# Nanobody substitutions at the interface with an asparagus SKP1 domain protein

The target is the SKP1 component dimerisation domain-containing protein of *Asparagus officinalis*.

Target sequence, possibly a single domain: MLRTKDNKLVEMEEGAAKLSGVLRRQIEEGFVGVAIPVDVKKKTLKRVRVYCDVHSPWAAWCEEVKKGFDDELAETFSFDIRFFMFQAAICLEITGLVDLLGETLAAKMSGKSVDELLTMIKEDNELTPEEEEQVIKDLQRIVG

Starting nanobody, numbered sequentially along the chain: EVQLVESGGGLVQAGGSLRLSCVASGIISSENMLAWYRQPPGNERDWVATIFGRLPVYADSVKGRFTVSRDNAKNTLYLQMNSLEPEDTATYYCWDEFNRIWGQGTLVTVSS

Structure prediction before any mutation:
């Protein structure tokens, strides 16, 4: 059980959770609380969970199908959703997802300023001043 | 809270067709992973098909006969079942991976 940044609960199976370096360490160290706190909002965490469920060692997907799911994720999700998932993947140390989303975000961001990208994100998302500052920092890291 | 309701099951003769529907009370988007499972009488639940975005994936036993699709505007997942065989007799369930919920099931009976 995970407690989100917006104080919600999300269930996650152990095999899927262990793809996260952060969650793996908590599980292996014998976390005993009600829920492991994560600095990720519920909706973003649930999207990351879909990725982790697909890539779990308990899943029966062949590599070709997993590649297809990864390609569909990169192509179907909007820029802002992929960006928030990327932030979450970094925060939770999910290296496969960081690599996947970093590659697709870099291509989409090519030739755009941080201000242009921030505008694209804010189009459908209300951000606190603190969230906006973090988005700007993360966009600067990717762009360069 | 999202709920899933399947419909479209019934009795059909071998070689026939049925289309199952799964209506969600919440928003189904292209980012969701949705699936059909089936449970034959007296057996465990078996995976049938999954759709993620626009990518469908099928169990070998149904490839070429079944088609999964969705209509996000209607919050509905479909399973078109053609060339039905008695072995397809089962209760069919939809599954929403994003919300991790099952539907109630709809019974399909294929007579010889």
């Amino acid at each position: 059980m995970l407690r989100t940044k917006d104080n919600k609960l999300v269930e996650m199976e152990e095999g899927a959770a262990k793809l996260s370096g952060v969650l793996r360490r908590q599980i292996e160290e014998g976390f005993v609380g009600v829920a492991i706190p994560v600095d990720v909002k519920k909706k973003t965490l649930k999207r990351v969970r879909v990725y982790c469920d697909v890539h779990s060692p308990w899943a029966a997907w062949c590599e070709e199908v997993k590649k297809g799911f990864d390609d569909e994720l990169a192509e179907t999700f909007s820029f802002d959703i992929r960006f928030f998932m990327f932030q979450a993947a970094i925060c939770l140390e999910i290296t496969g997802l960081v690599d996947l989303l970093g590659e697709t975000l870099a291509a989409k961001m090519s030739g755009k300023s941080v201000d242009e990208l921030l505008t694209m994100i804010k189009e459908d998302n209300e951000l606190t001043p603190e969230e906006e500052e973090q988005v700007i920092k993360d966009l600067q890291r990717i762009v360069g | 809270e999202v709920q899933l309701v399947e419909s479209g099951g019934g009795l059909v003769q071998a070689g026939g067709s049925l289309r199952l529907s799964c209506v969600a009370s919440g928003i189904i988007s292209s980012e969701n992973m949705l699936a059909w499972y089936r449970q034959p009488p007296g057996n465990e639940r078996d995976w049938v098909a999954t759709i993620f975005g626009r990518l469908p994936v099928y169990a070998d036993s149904v490839k070429g006969r079944f088609t999964v699709s969705r209509d996000n505007a209607k919050n509905t997942l479909y399973l078109q079942m053609n060339s039905l065989e008695p072995e397809d007799t089962a209760t069919y369930y939809c599954w929403d991976e994003f919300n991790r919920i099952w539907g109630q099931g709809t019974l399909v009976t294929v007579s010889s």

None of these binders has been made or assayed, and all structures and binding effects are predictions.

## CDR2 and the CDR3 arginine

The first mutant combines G53R and R100N. Binder G53 only grazes target E72, whereas binder R100 forms salt bridges with target E13 and D53 and lies against the like-charged target R49. The mutant is predicted to engage the target less tightly than the starting design does. R53 contacts target E72, T76 and F77 and hydrogen bonds to T76, while N100 makes only a hydrogen bond to target E11. The lost salt bridges may outweigh these gains.

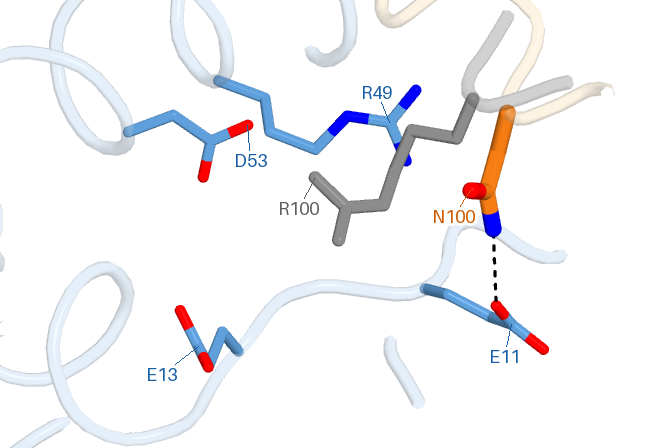
R100N is shown with the old side chain in gray, the new one in orange, and target E11, E13, R49 and D53 in blue. Only one of the repeated predictions is pictured each time, with dashes for its possible hydrogen bonds; the description keeps to bonds found in a majority of the models.

F52K and R54E replace a ring that rests on target F69, E72 and L73 and an arginine that pairs with target E72 and E75. Together they weaken predicted binding. The binder adopts a different pose, in which K52 forms a salt bridge with target D53 and E54 has no stable partner. Placing a charge among hydrophobic residues and an acid near glutamates probably disfavors the original arrangement.

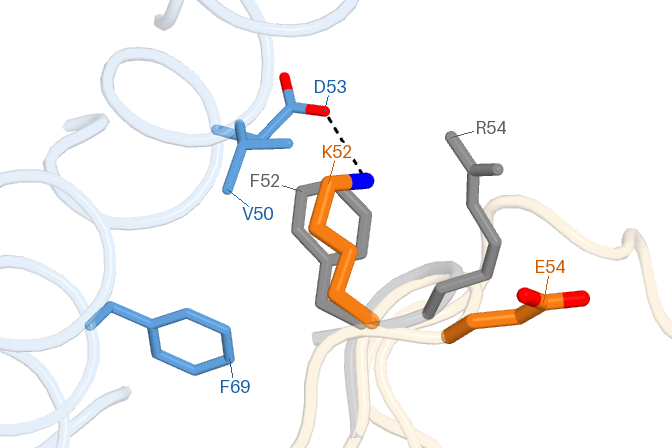
F52K and R54E appear with target V50, D53 and F69, with the old binder superimposed on the new pose.

L55I and R100A alter a leucine lying across target G68, F69 and E72 and the arginine that bridges target E13 and D53. Next to the starting design, this mutant is expected to bind worse. I55 retains only target G68, and A100 scarcely reaches target R49. Reduced packing and lost charge pairing could both contribute.

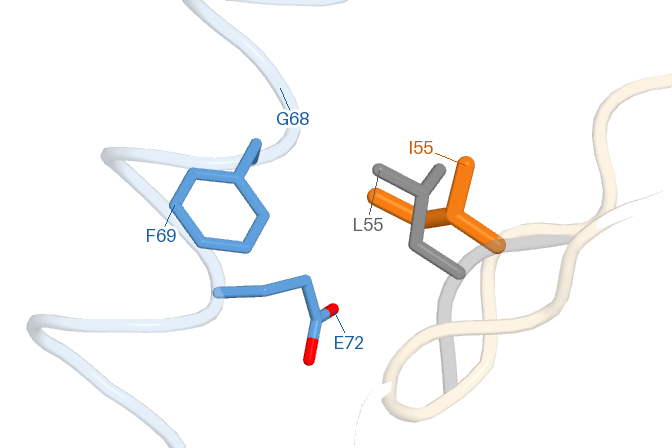
L55I is shown beside target G68, F69 and E72.

## CDR1 and CDR3 around target R47

E31W and F98Y change two loops. Binder E31 pairs with target R47 and touches F77, while binder F98 lies on target K46, R47 and V50. The binder bearing both is predicted to engage the target more tightly and becomes the best design so far. W31 gives up the salt bridge but covers target R47, L73, F77 and M85, and Y98 preserves the phenylalanine's contacts. Binder framework residue W47 also gains target C62 and V65. Greater hydrophobic burial is a plausible cause, although neither substitution is tested alone.

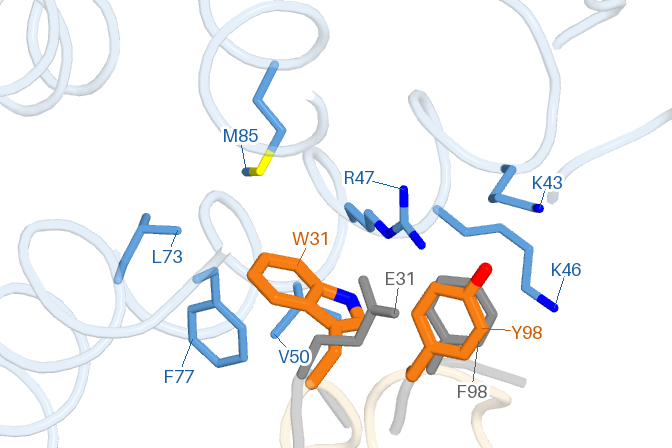
F98Y and E31W are shown among target K43, K46, R47, V50, L73, F77 and M85.

On this background, W31D replaces the tryptophan spanning target R47, L73, F77 and M85, and P56K replaces a proline with no lasting target contact. The pair strengthens modelled binding, so the best design so far now carries D31, K56 and Y98. D31 restores the salt bridge to target R47 and still touches F77. Binder R54 regains bonds to target E72 that the preceding mutant had lost, and binder T50 meets target W61. These contacts may explain the gain. K56 has no steady partner, so any contribution from it is presumably indirect.

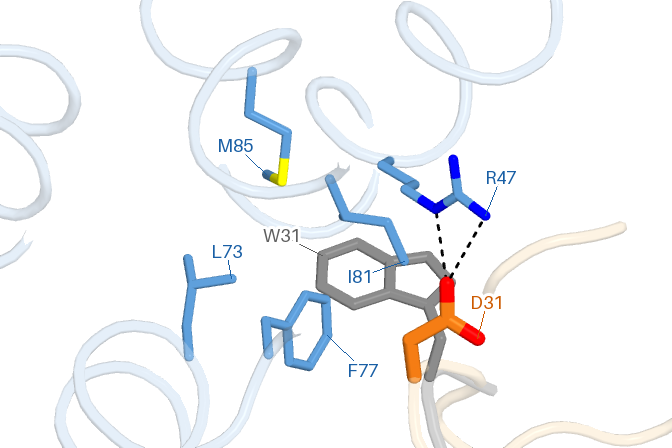
W31D appears with target R47, L73, F77, I81 and M85.

## CDR2, CDR3 and the surface around target W61 and F69

F52V and N99D alter the ring contacting target F69, E72 and F77 and an asparagine hydrogen bonded to target K46. Compared with the best design so far, the mutant is predicted to bind about equally well, and it is not retained. V52 keeps target F69 and F77, and D99 forms a salt bridge with target K46. Both changes may be tolerated, or the new charge pair may offset reduced packing.

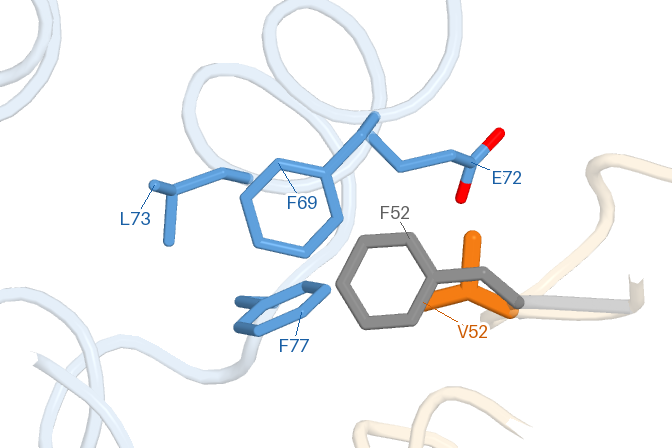
F52V is shown with target F69, E72, L73 and F77.

T50S and L55M change residues that touch target W61 and G68, respectively. In the model, this binder engages the target about as tightly as the best design so far, which stays in place. S50 loses its contact, while M55 extends over target G68, F69 and E72. The longer methionine may compensate for the missing threonine methyl group.

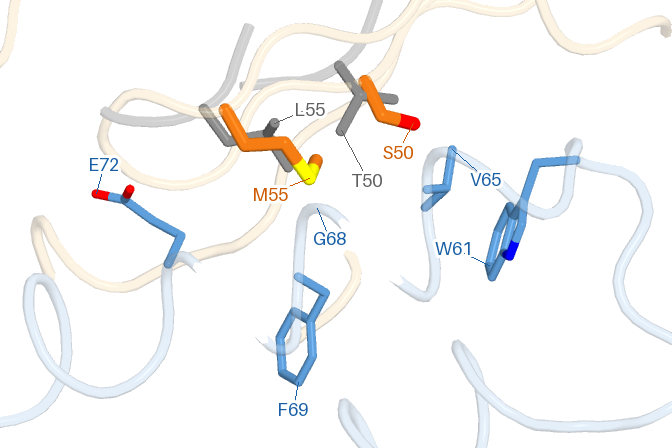
L55M and T50S appear alongside target W61, V65, G68, F69 and E72.

V57I and R100F replace a valine resting on target E64 and V65 and the arginine paired with target E13 and D53. They weaken computed binding. I57 shifts to target W61, binder W47 loses target C62 and V65, and F100 lies against target E11 and R49 without salt bridges. All three mutants lacking R100 fare worse, suggesting that its charge matters, although each carries a second substitution.

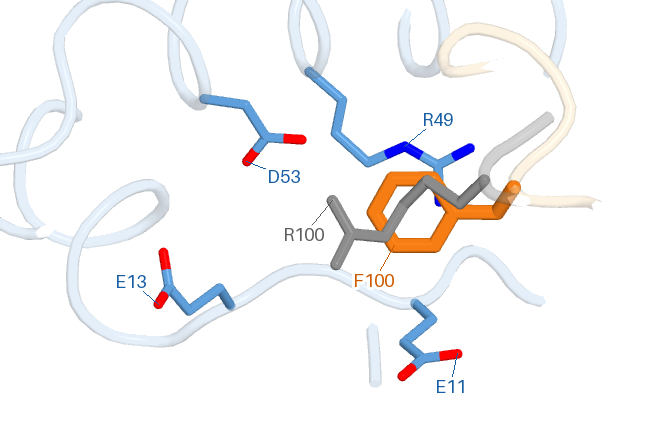
R100F is shown near target E11, E13, R49 and D53.

T50F and E97N alter the threonine on target W61 and a glutamate that contacts target V50 and D53, despite sharing the latter's charge. Relative to the best design so far, the mutant is predicted to bind worse. F50 reaches target W61 and V65, but N97 makes only glancing contacts. Binder M33 loses target W61 and F69, and binder W47 loses target C62. Any relief of charge repulsion seems insufficient to repay the disturbed packing.

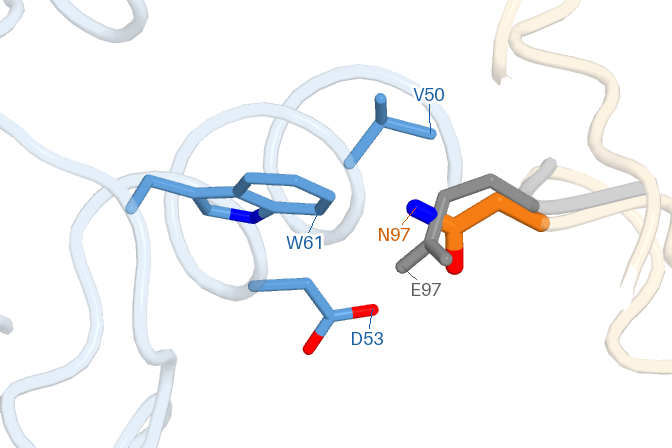
E97N appears with target V50, D53 and W61.

T50M and W95V change two residues near target W61, which the threonine rests on and the tryptophan only brushes. This binder is predicted to engage the target far less tightly than the best design so far. M50 just grazes target V65, V95 has no stable contact, and binder W47 loses target C62 and V65. A long side chain at position 50 may crowd its neighbors, and removing the tryptophan could also unsettle the binder's own packing.

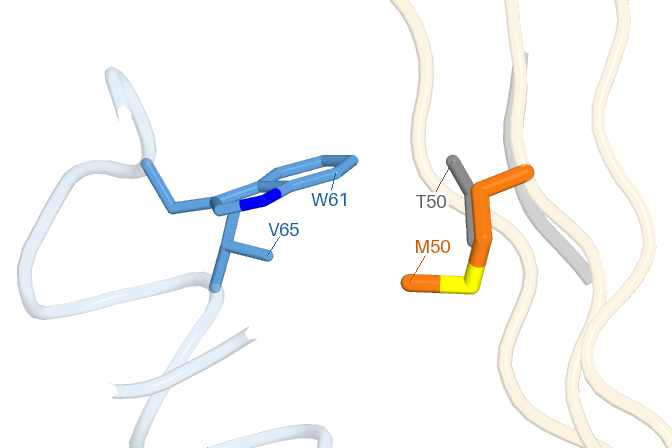
T50M is shown beside target W61 and V65.

## Loop contacts near target K46 and E72

S30A replaces a serine with no regular target contact, and Y98F removes the hydroxyl from a tyrosine that hydrogen bonds to the backbone of target K43. The substitutions leave predicted binding essentially unchanged and are not carried forward. A30 skims target T76, while F98 retains the packing on target K46, R47 and V50 and the backbone hydrogen bond to R49. The hydroxyl therefore appears to add little.

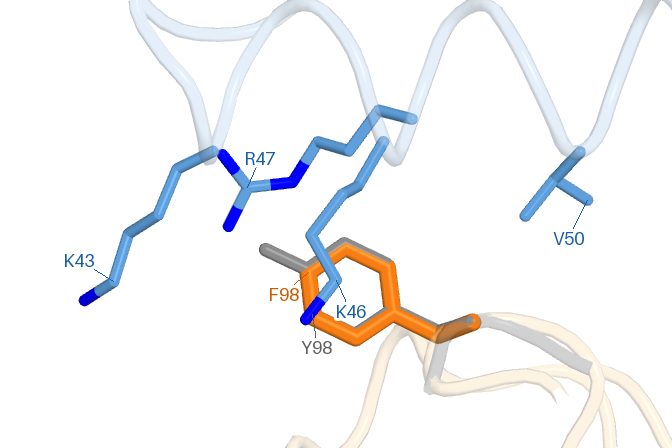
Y98F is shown among target K43, K46, R47 and V50.

L55H and N99D alter the leucine on target G68 and the asparagine bonded to target K46. Next to the best design so far, this mutant is expected to bind worse. H55 hydrogen bonds to target E72 and the G68 backbone, and D99 pairs with target K46. However, binder M33 loses target V50, and binder K63 loses a salt bridge with target E64. Because N99D is tolerated alongside F52V, suspicion falls on the histidine, whose bonds may not repay the cost of shedding water.

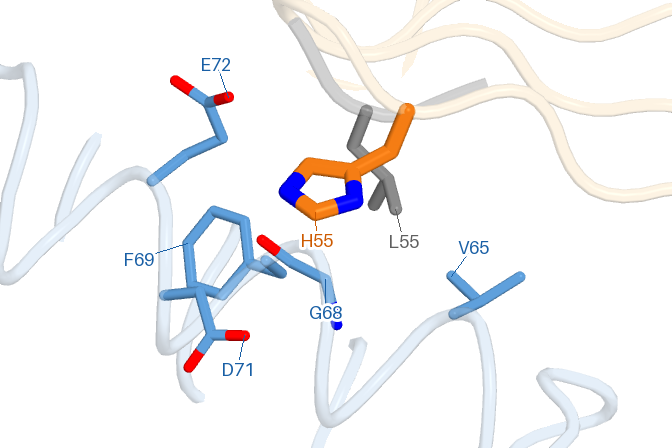
L55H appears with target V65, G68, F69, D71 and E72.

F52Y adds a hydroxyl to the ring on target F69, E72 and F77, and G53A adds a methyl group where glycine hardly reaches target E72. The modelled binder engages the target about as tightly as the best design so far and does not replace it. Y52 keeps the same partners, and A53 settles against target E72 and T76. There seems to be room for both additions, but little benefit.

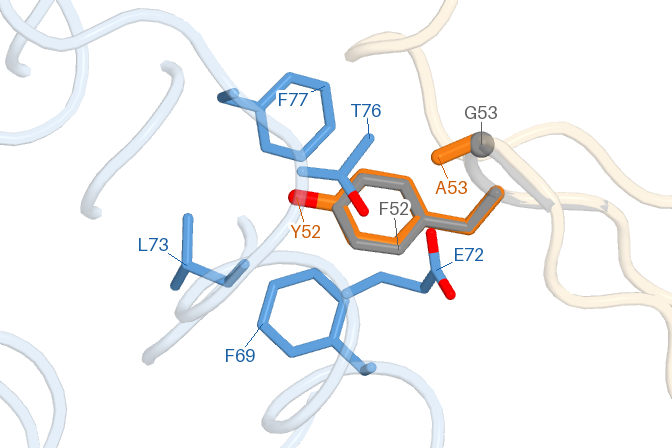
F52Y and G53A are shown with target F69, E72, L73, T76 and F77.

## Contacts with target W61, F77 and their surroundings

T50K and F52L replace the threonine touching target W61 and the ring touching target F69, E72 and F77. They greatly weaken predicted binding. Both new side chains keep those partners, so their direct contacts do not explain the drop. Elsewhere, binder M33 loses target V50, and binder W47 loses target C62 and V65. As with phenylalanine and methionine, a larger residue at position 50 may disrupt nearby packing, though F52L could share responsibility.

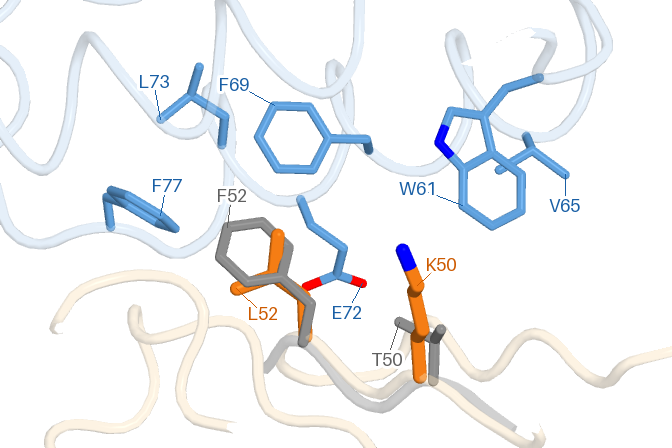
F52L and T50K appear among target W61, V65, F69, E72, L73 and F77.

F52Y is next paired with R54A, altering the ring on target F69, E72 and F77 and the arginine that forms a salt bridge and a backbone hydrogen bond with target E72. Compared with the best design so far, the mutant is computed to bind about equally well and is not kept. Y52 preserves the ring's contacts, and A54 retains the backbone bond. The salt bridge thus appears dispensable in this setting.

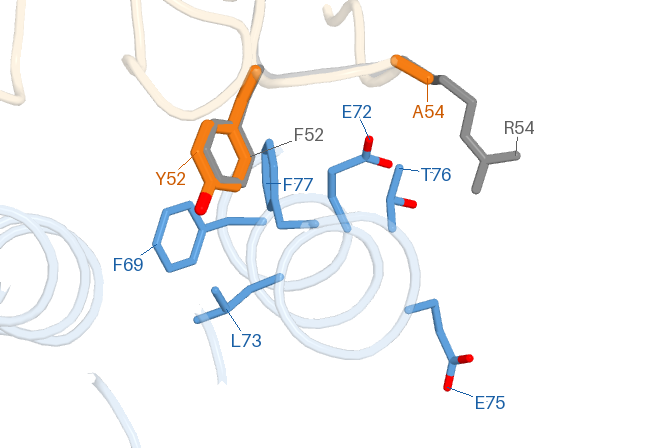
F52Y and R54A are shown beside target F69, E72, L73, E75, T76 and F77.

G53Y and Y98T replace the glycine bordering target E72 and the tyrosine that contacts target K43, K46, R47, R49 and V50. This binder is predicted to engage the target about as tightly as the best design so far and is not adopted. Y53 covers target E72, T76 and F77, while T98 keeps only target V50 and the backbone hydrogen bond to R49. Packing gained in CDR2 may balance that lost in CDR3.

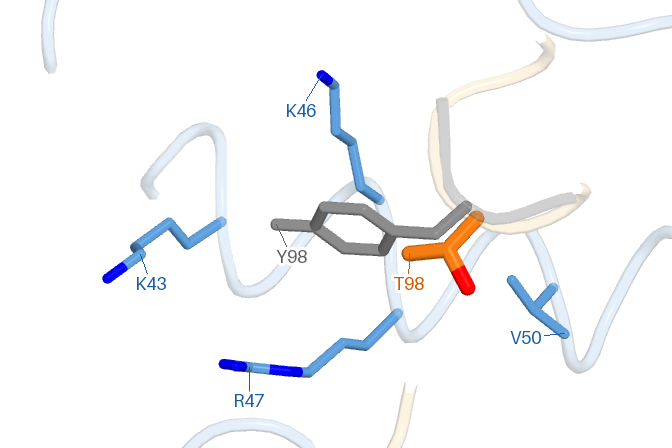
Y98T appears with target K43, K46, R47 and V50.

## The whole interface

The best design overall carries E31D, P56K and F98Y relative to the start. It is predicted to bind better than the starting design, and its interface is modelled with moderate confidence.

Final sequence: EVQLVESGGGLVQAGGSLRLSCVASGIISSDNMLAWYRQPPGNERDWVATIFGRLKVYADSVKGRFTVSRDNAKNTLYLQMNSLEPEDTATYYCWDEYNRIWGQGTLVTVSS

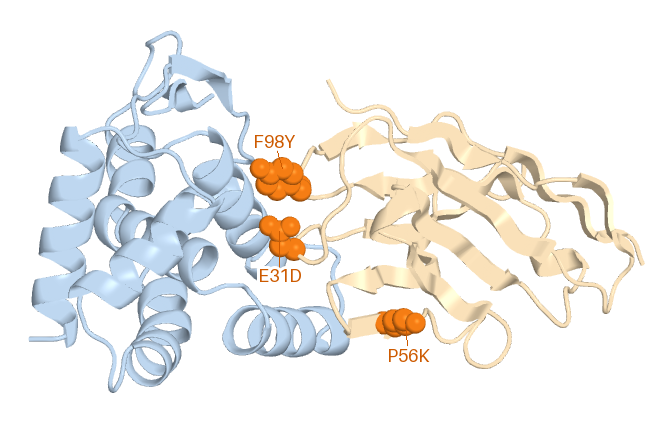
The final complex shows the target in pale blue and the binder in pale orange, with the side chains that differ from the start as orange spheres.

The predictions favor a hydrophobic center flanked by complementary charges, although paired substitutions make each assignment tentative. Binder M33, W47, T50, F52 and V57 cover a surface that includes target V50, W61, V65, F69 and F77. Binder position 50 appears to need a small residue such as threonine or serine. Position 52 accepts phenylalanine, tyrosine or valine in the combinations tried, and position 55 suits leucine or methionine.

Around this center, the models favor binder R100 against target E13 and D53, and binder D31, accompanied by K56, against target R47. Binder E97 seems worth keeping for its packing. Either tyrosine or phenylalanine at binder position 98 covers the target helix at K46, R47 and V50, and threonine is tolerated there alongside G53Y.

The predictions argue against replacing binder R100, enlarging position 50, or combining lysine at 52 with glutamate at 54. New hydrogen bonds do not ensure better predicted binding when existing packing or salt bridges are lost.